Changing a minibinder against a HEPN domain protein

The target, a HEPN domain-containing protein from Cytophagales: MYDQKVNTTFDQADELFRIAQEELCKPEEDVVPYMVCRNAFKSVNKYLTAFLLKHGMDIHASMSLEVLLDACRQIDPAFNELNLNLLYSTGEKEDVWMDMGTVNEYIALAKQTRQMVGQEE

The starting minibinder: NPEVEELKALIAAAKAEIEERTRRGLPGVRVYRRLLAFLEGELAEAEEEAAEERERELRRNGLIN

This is the structural model for those sequences.
Amino acid sequence: MYDQKVNTTFDQADELFRIAQEELCKPEEDVVPYMVCRNAFKSVNKYLTAFLLKHGMDIHASMSLEVLLDACRQIDPAFNELNLNLLYSTGEKEDVWMDMGTVNEYIALAKQTRQMVGQEE
Amino acid sequence: NPEVEELKALIAAAKAEIEERTRRGLPGVRVYRRLLAFLEGELAEAEEEAAEERERELRRNGLIN
């Protein structure tokens, strides 16, 4: 059942990414930046999780995004090109309000992550 | 659980902002209501995760099976 769990996890990441993109497509005055960034963050987490599950790794709820990415890099060095440092940071703008430049970077990182994980099919 | 407490604080702040903007007739109430609904969903998820972690801890400490 690893294939079903991998596919389900990837589909969950895609839904989160779609929700984030849909929010970002609203008129700027109607966009809630926190929703975009949080859903994009969750999608990246799920994409990396799906990749690791596909390769037989045990995934624990306590694993940080940084730990997940490091594990991905040990399996496929292509992930060295993925820089998720923006997503590791904490701060006021990540919690509620962020400038749209930062919001667009979250979306770009989620798109890059999806592309890398999806190419392993 | 720090994430749960942080979310509760954000929810309280969003509720306060909604009330203030409604009272003063300021724009943006709709956006803050959407933020509030989203934060409430996030809190529910965080509380479920915290409950699962608490159950795992009790099991590790031999307080439940």

The binder's second helix makes most of the starting interface. It lies against the target's helical residues Y34, M35, R38, N39 and K42, and reaches V32, V96 and W97 in nearby loops and the acidic E23 and D30. The structures are computed rather than measured, as is every verdict on whether binding rises, falls or holds. Each variant is made from the best design so far, called the reference.

The first variant is R34->K + E45->M. The binder's R34 forms a salt bridge with the target's E23, and its E45 forms another with the target's K42. Relative to the reference, the pair makes the predicted interaction weaker. Both bridges disappear, and the lysine still sits near the like charge of the target's K26. Either lost bridge could be responsible.

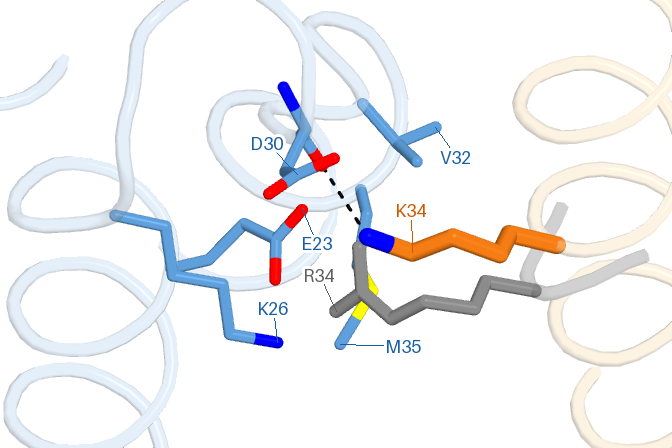
R34->K, with the old side chain in gray, the new one in orange, and target residues including E23, K26 and D30 in blue. Only one of the repeated predictions is pictured each time, with dashes for its possible hydrogen bonds; only those that persist from model to model count as bonds in the text.

L39->G removes a leucine that rests on the target's Y34. As far as predicted binding goes, this is neutral. Glycine makes no lasting contact, while the binder's L7 and E42 now pack against the target's R38. The leucine seems dispensable.

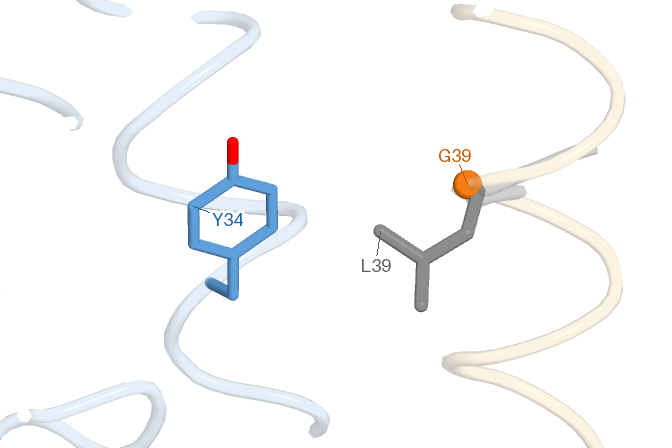
L39->G beside the target's Y34.

F38->I replaces a ring that lies across the target's Y34, M35, R38 and N39. The computed result is a loss relative to the reference. Isoleucine keeps the target's Y34 and M35 but misses R38 and N39, and the binder's E45 loses its salt bridge. A short, branched side chain probably cannot cover this broad patch.

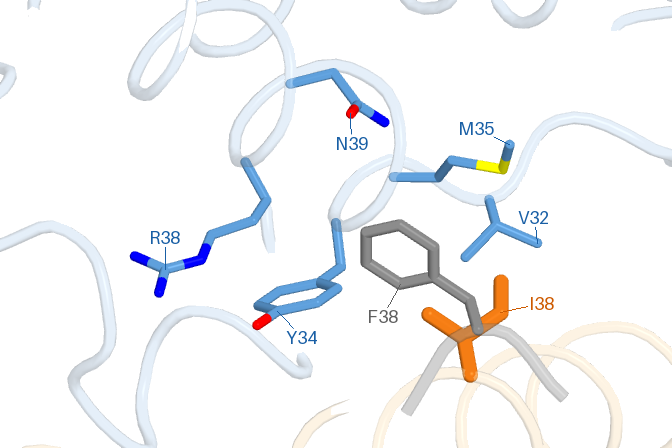
F38->I with the target's Y34, M35, R38 and N39.

F38->D puts an acid in place of the same ring. In terms of predicted binding, this makes the binder far inferior to the reference. No reliable bound arrangement emerges. The target's R38 offers a positive charge nearby, but that is unlikely to make up for burying an acid and losing the ring's packing.

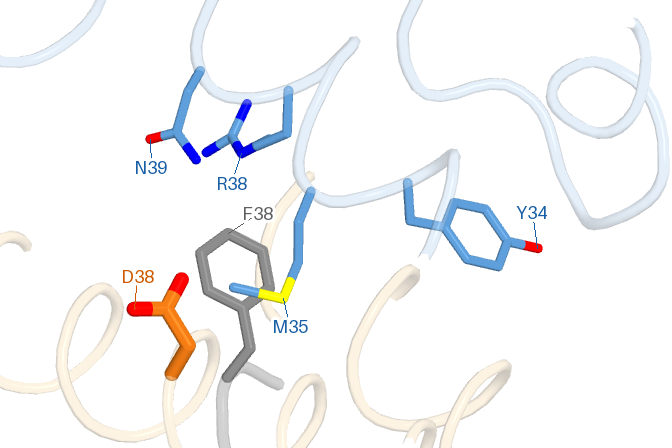
F38->D with the target's Y34, M35, R38 and N39.

E6->R + L39->A alters a glutamate with no lasting target contact, along with the leucine on the target's Y34. Next to the reference, this variant is expected to bind about equally well. The arginine hydrogen-bonds to the target's Y34 and G91 backbone, but also approaches the positive R38 there. Alanine gives up the leucine's contact. The new hydrogen bonds bring no evident net gain.

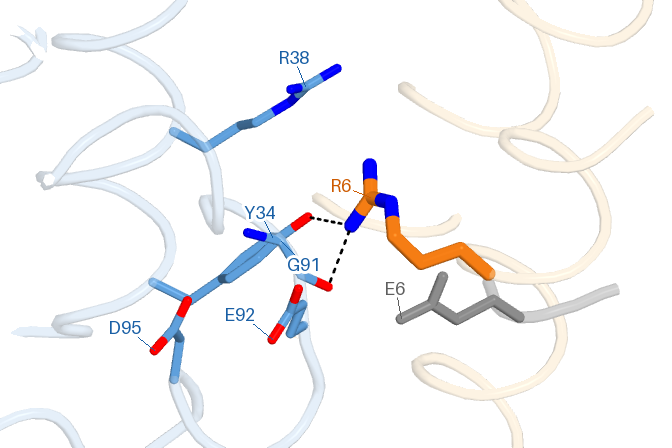
E6->R with target residues including Y34, R38 and G91.

Y32->R changes a tyrosine that packs against the target's W97 and hydrogen-bonds to it. The predicted interaction is stronger, and this variant becomes the reference. Arginine keeps the packing without the hydrogen bond, and the binder's V31 now touches W97 too. A positive group against the electron-rich tryptophan ring, a cation-pi interaction, is a plausible reason.

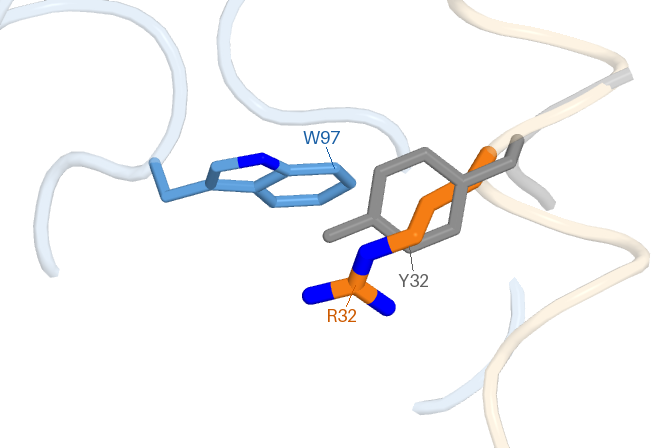
Y32->R beside the target's W97.

V31->P replaces a valine that sits against the target's D30, V32 and W97. For predicted binding, the change is neutral. Proline only grazes these residues and the target's E29, and the binder's R30 loses its salt bridge to D30. Proline is often tolerated near the start of a helix, which may apply here.

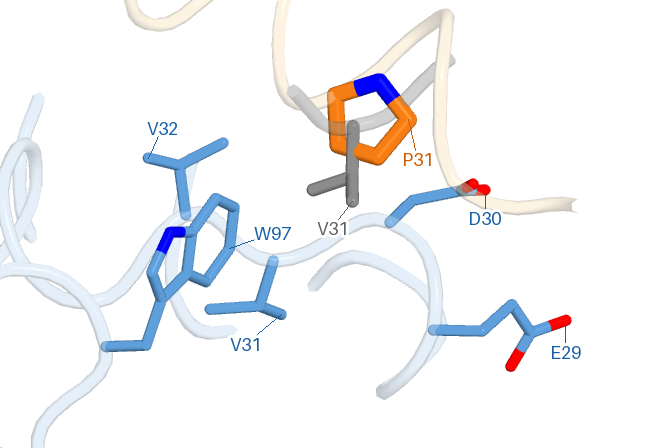
V31->P with target residues including D30, V32 and W97.

L35->V shortens a leucine nestled among the target's V32, Y34, V96 and W97. The computed outcome is a large loss, and the binder no longer settles into a dependable position. Valine is also hydrophobic, but it has less reach and suits a helix less well, so it probably leaves this hollow unfilled.

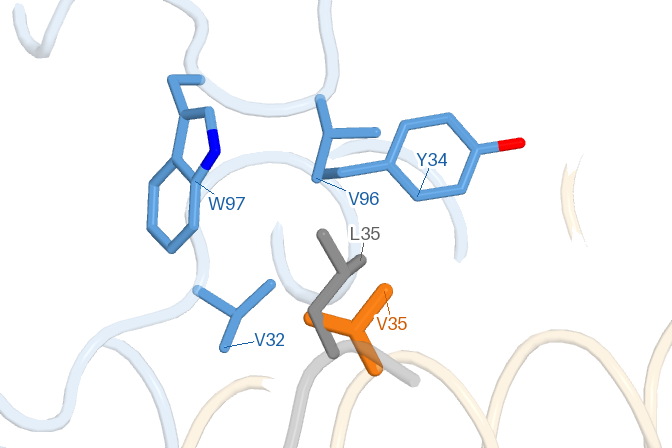
L35->V with the target's V32, Y34, V96 and W97.

L7->F + E49->I changes a leucine that brushes the target's Y34 and a glutamate with no stable contact. In terms of predicted binding, the variant is superior to the reference and takes its place. The phenylalanine only skims the target's Y34 and R38. The isoleucine packs on the target's A61 and S62, and the binder's E53 gains a hydrogen bond to S62. Extending the interface to this loop is an appealing explanation, though neither change is tested alone.

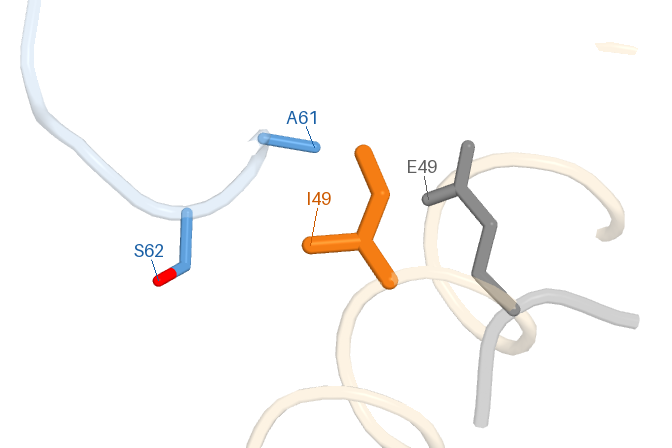
E49->I with the target's A61 and S62.

R60->E reverses a charge near the binder's C-terminus, where the arginine has no steady partner on the target. The variant is expected to bind as well as the reference. Glutamate finds no partner either, so this position appears to lie outside the interface.

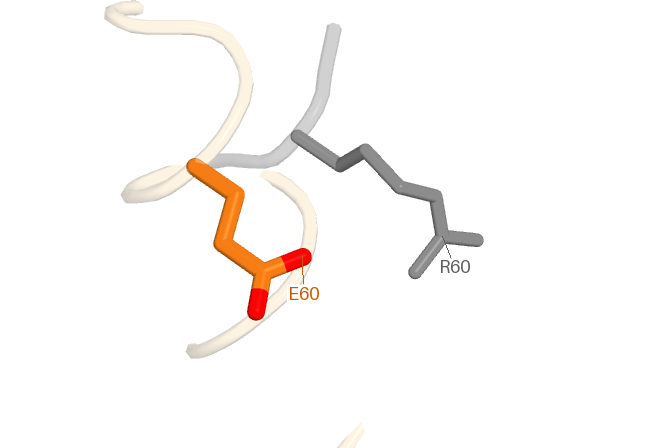
R60->E, with no target residue close enough to draw.

E48->A trims a glutamate that has no lasting contact with the target. The predicted interaction is neither stronger nor weaker. Alanine also stays clear of the target, and as a good helix former it probably disturbs little.

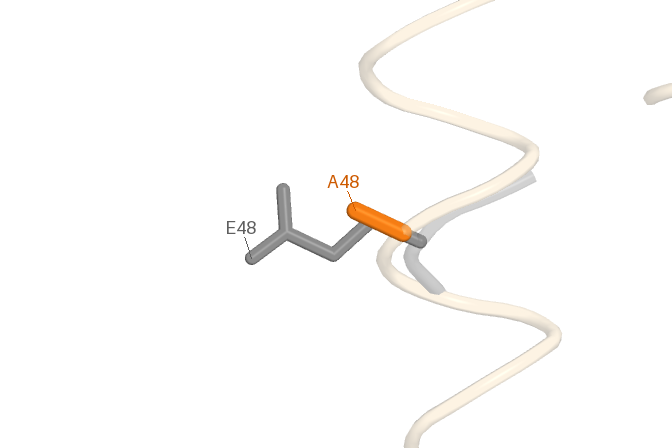
E48->A, with no target residue near enough to show.

V31->P returns, now in the reference carrying F7, R32 and I49, where the valine leans on the target's V32 and W97. For predicted binding it is neutral. Proline again makes only glancing contacts, and the binder's E6 comes away from the target's G91, apparently at little cost.

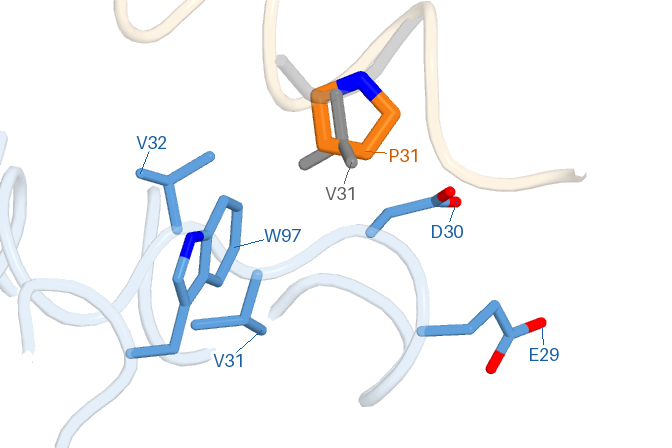
V31->P with the target's E29, D30, V32 and W97.

V31->P + E53->D replaces that valine and also shortens a glutamate hydrogen-bonded to the target's S62. The computed result is parity with the reference. Proline no longer reaches the target's W97, while aspartate keeps the bond to S62. Either acid seems able to serve the serine.

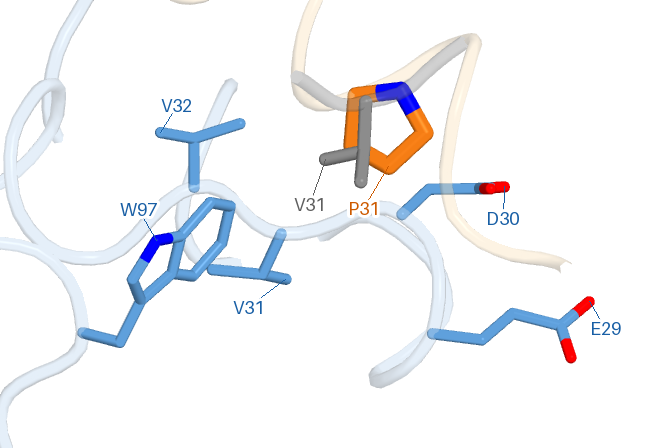
V31->P with the target's E29, D30, V32 and W97.

L39->N + R56->N changes the leucine on the target's Y34 and an arginine that packs on the target's H60 and hydrogen-bonds to H60 and S62. In terms of predicted binding, the variant is far inferior to the reference. The binder's N39 scarcely touches Y34, its N56 has no stable contact, and its E53 lets go of S62. Since glycine and alanine were tolerated at position 39, losing the arginine is the likelier cause, although a polar asparagine beside the tyrosine may carry its own cost.

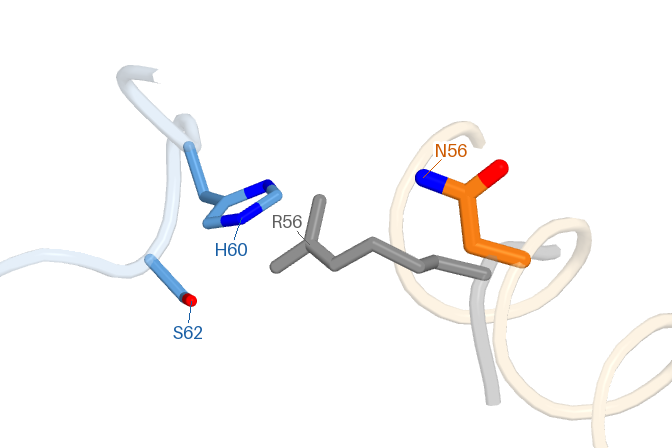
R56->N with the target's H60 and S62.

E52->K flips the charge of a glutamate that has no consistent target contact. Next to the reference, it is predicted to bind equally well. The lysine makes no lasting contact either, which suggests charge matters little here.

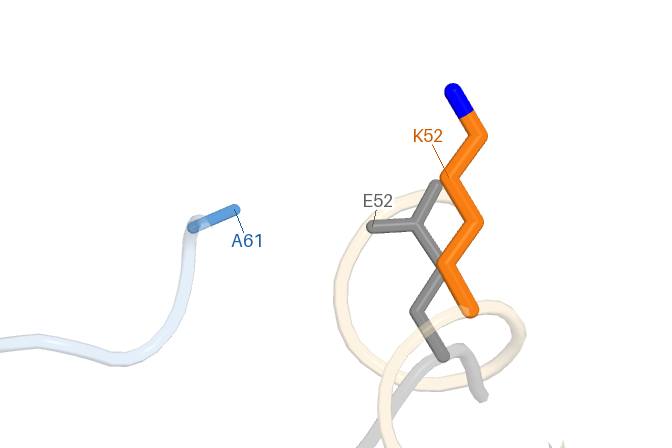
E52->K near the target's A61.

E52->L tries a hydrophobic side chain in place of the same unengaged glutamate. The predicted interaction is about unchanged. Although the target's A61 is nearby, leucine does not settle against it, so the added nonpolar surface seems to go unused.

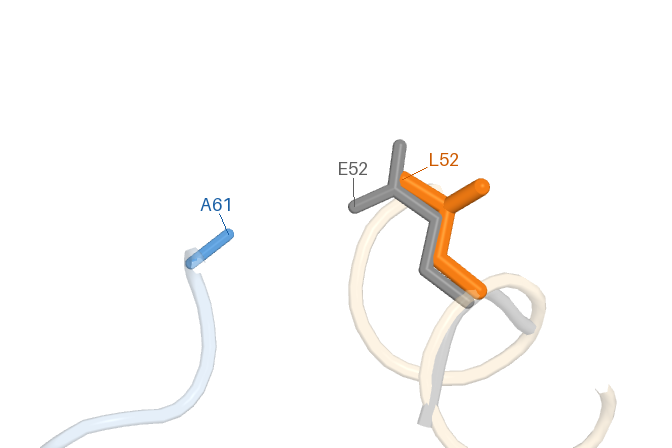
E52->L near the target's A61.

R30->K + F38->V changes an arginine paired with the target's D30 and the ring spanning the target's Y34, M35, R38 and N39. For predicted binding, this is strongly detrimental. Lysine loses the salt bridge, and valine, like isoleucine earlier, reaches only Y34 and M35. The missing ring is the main suspect, since the bridge was lost harmlessly in the first proline variant, but the two effects are not separated.

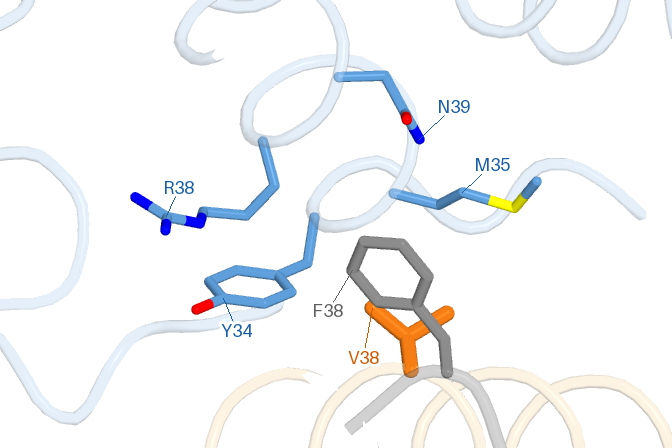
F38->V with the target's Y34, M35, R38 and N39.

R32->M swaps the arginine on the target's W97 for a long, uncharged side chain. The computed result is a loss relative to the reference. Methionine still packs on W97, but the binder's V31 loses its contact there. Tyrosine, methionine and arginine all touch this ring, and arginine outdoes each of the others, which fits a role for its positive charge.

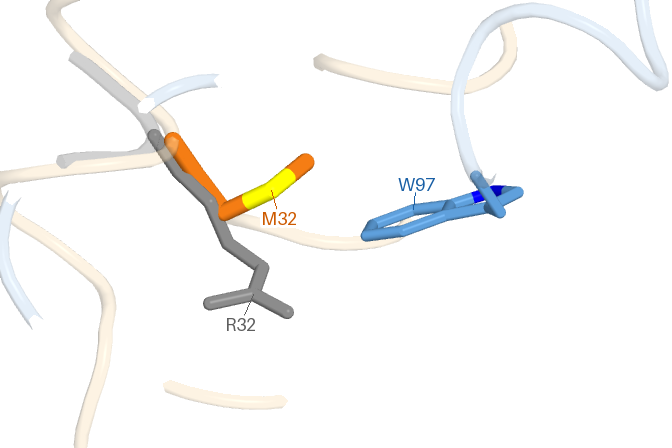
R32->M beside the target's W97.

The best design overall carries L7->F + Y32->R + E49->I. It is predicted to bind far better than the start, and its interface is modelled with confidence.

Its sequence: NPEVEEFKALIAAAKAEIEERTRRGLPGVRVRRRLLAFLEGELAEAEEIAAEERERELRRNGLIN

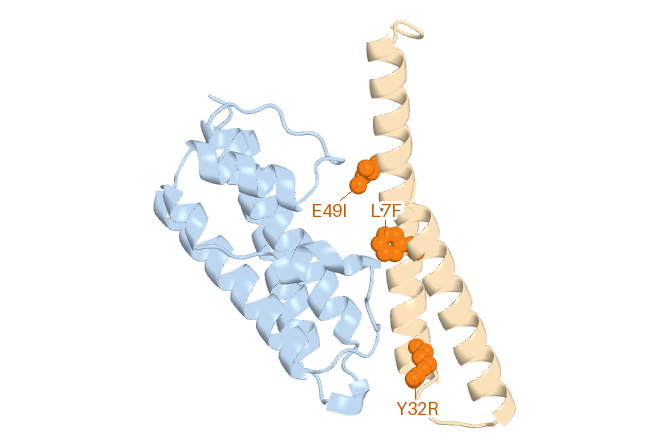
The final complex, with the target in pale blue, the binder in pale orange, and side chains that differ from the start as orange spheres.

The predictions favor a binder with a hydrophobic center on its second helix: leucine at 35 among the target's V32, Y34 and V96, and phenylalanine at 38 across the target's Y34, M35, R38 and N39. Beside these, they prefer arginine at binder position 32 against the target's W97.

With less certainty, because these positions mostly changed in pairs, they favor keeping the binder's R34 and E45 opposite the target's E23 and K42. They also favor holding the target's H60 to S62 loop with isoleucine at 49, an acid at 53 and arginine at 56. Binder positions 48, 52 and 60 look permissive, 31 accepts proline, and 39 can be small. What the predictions warn against is a shorter, branched side chain at 35 or 38, an acid at 38, and probably any loss of the arginine's reach at 56.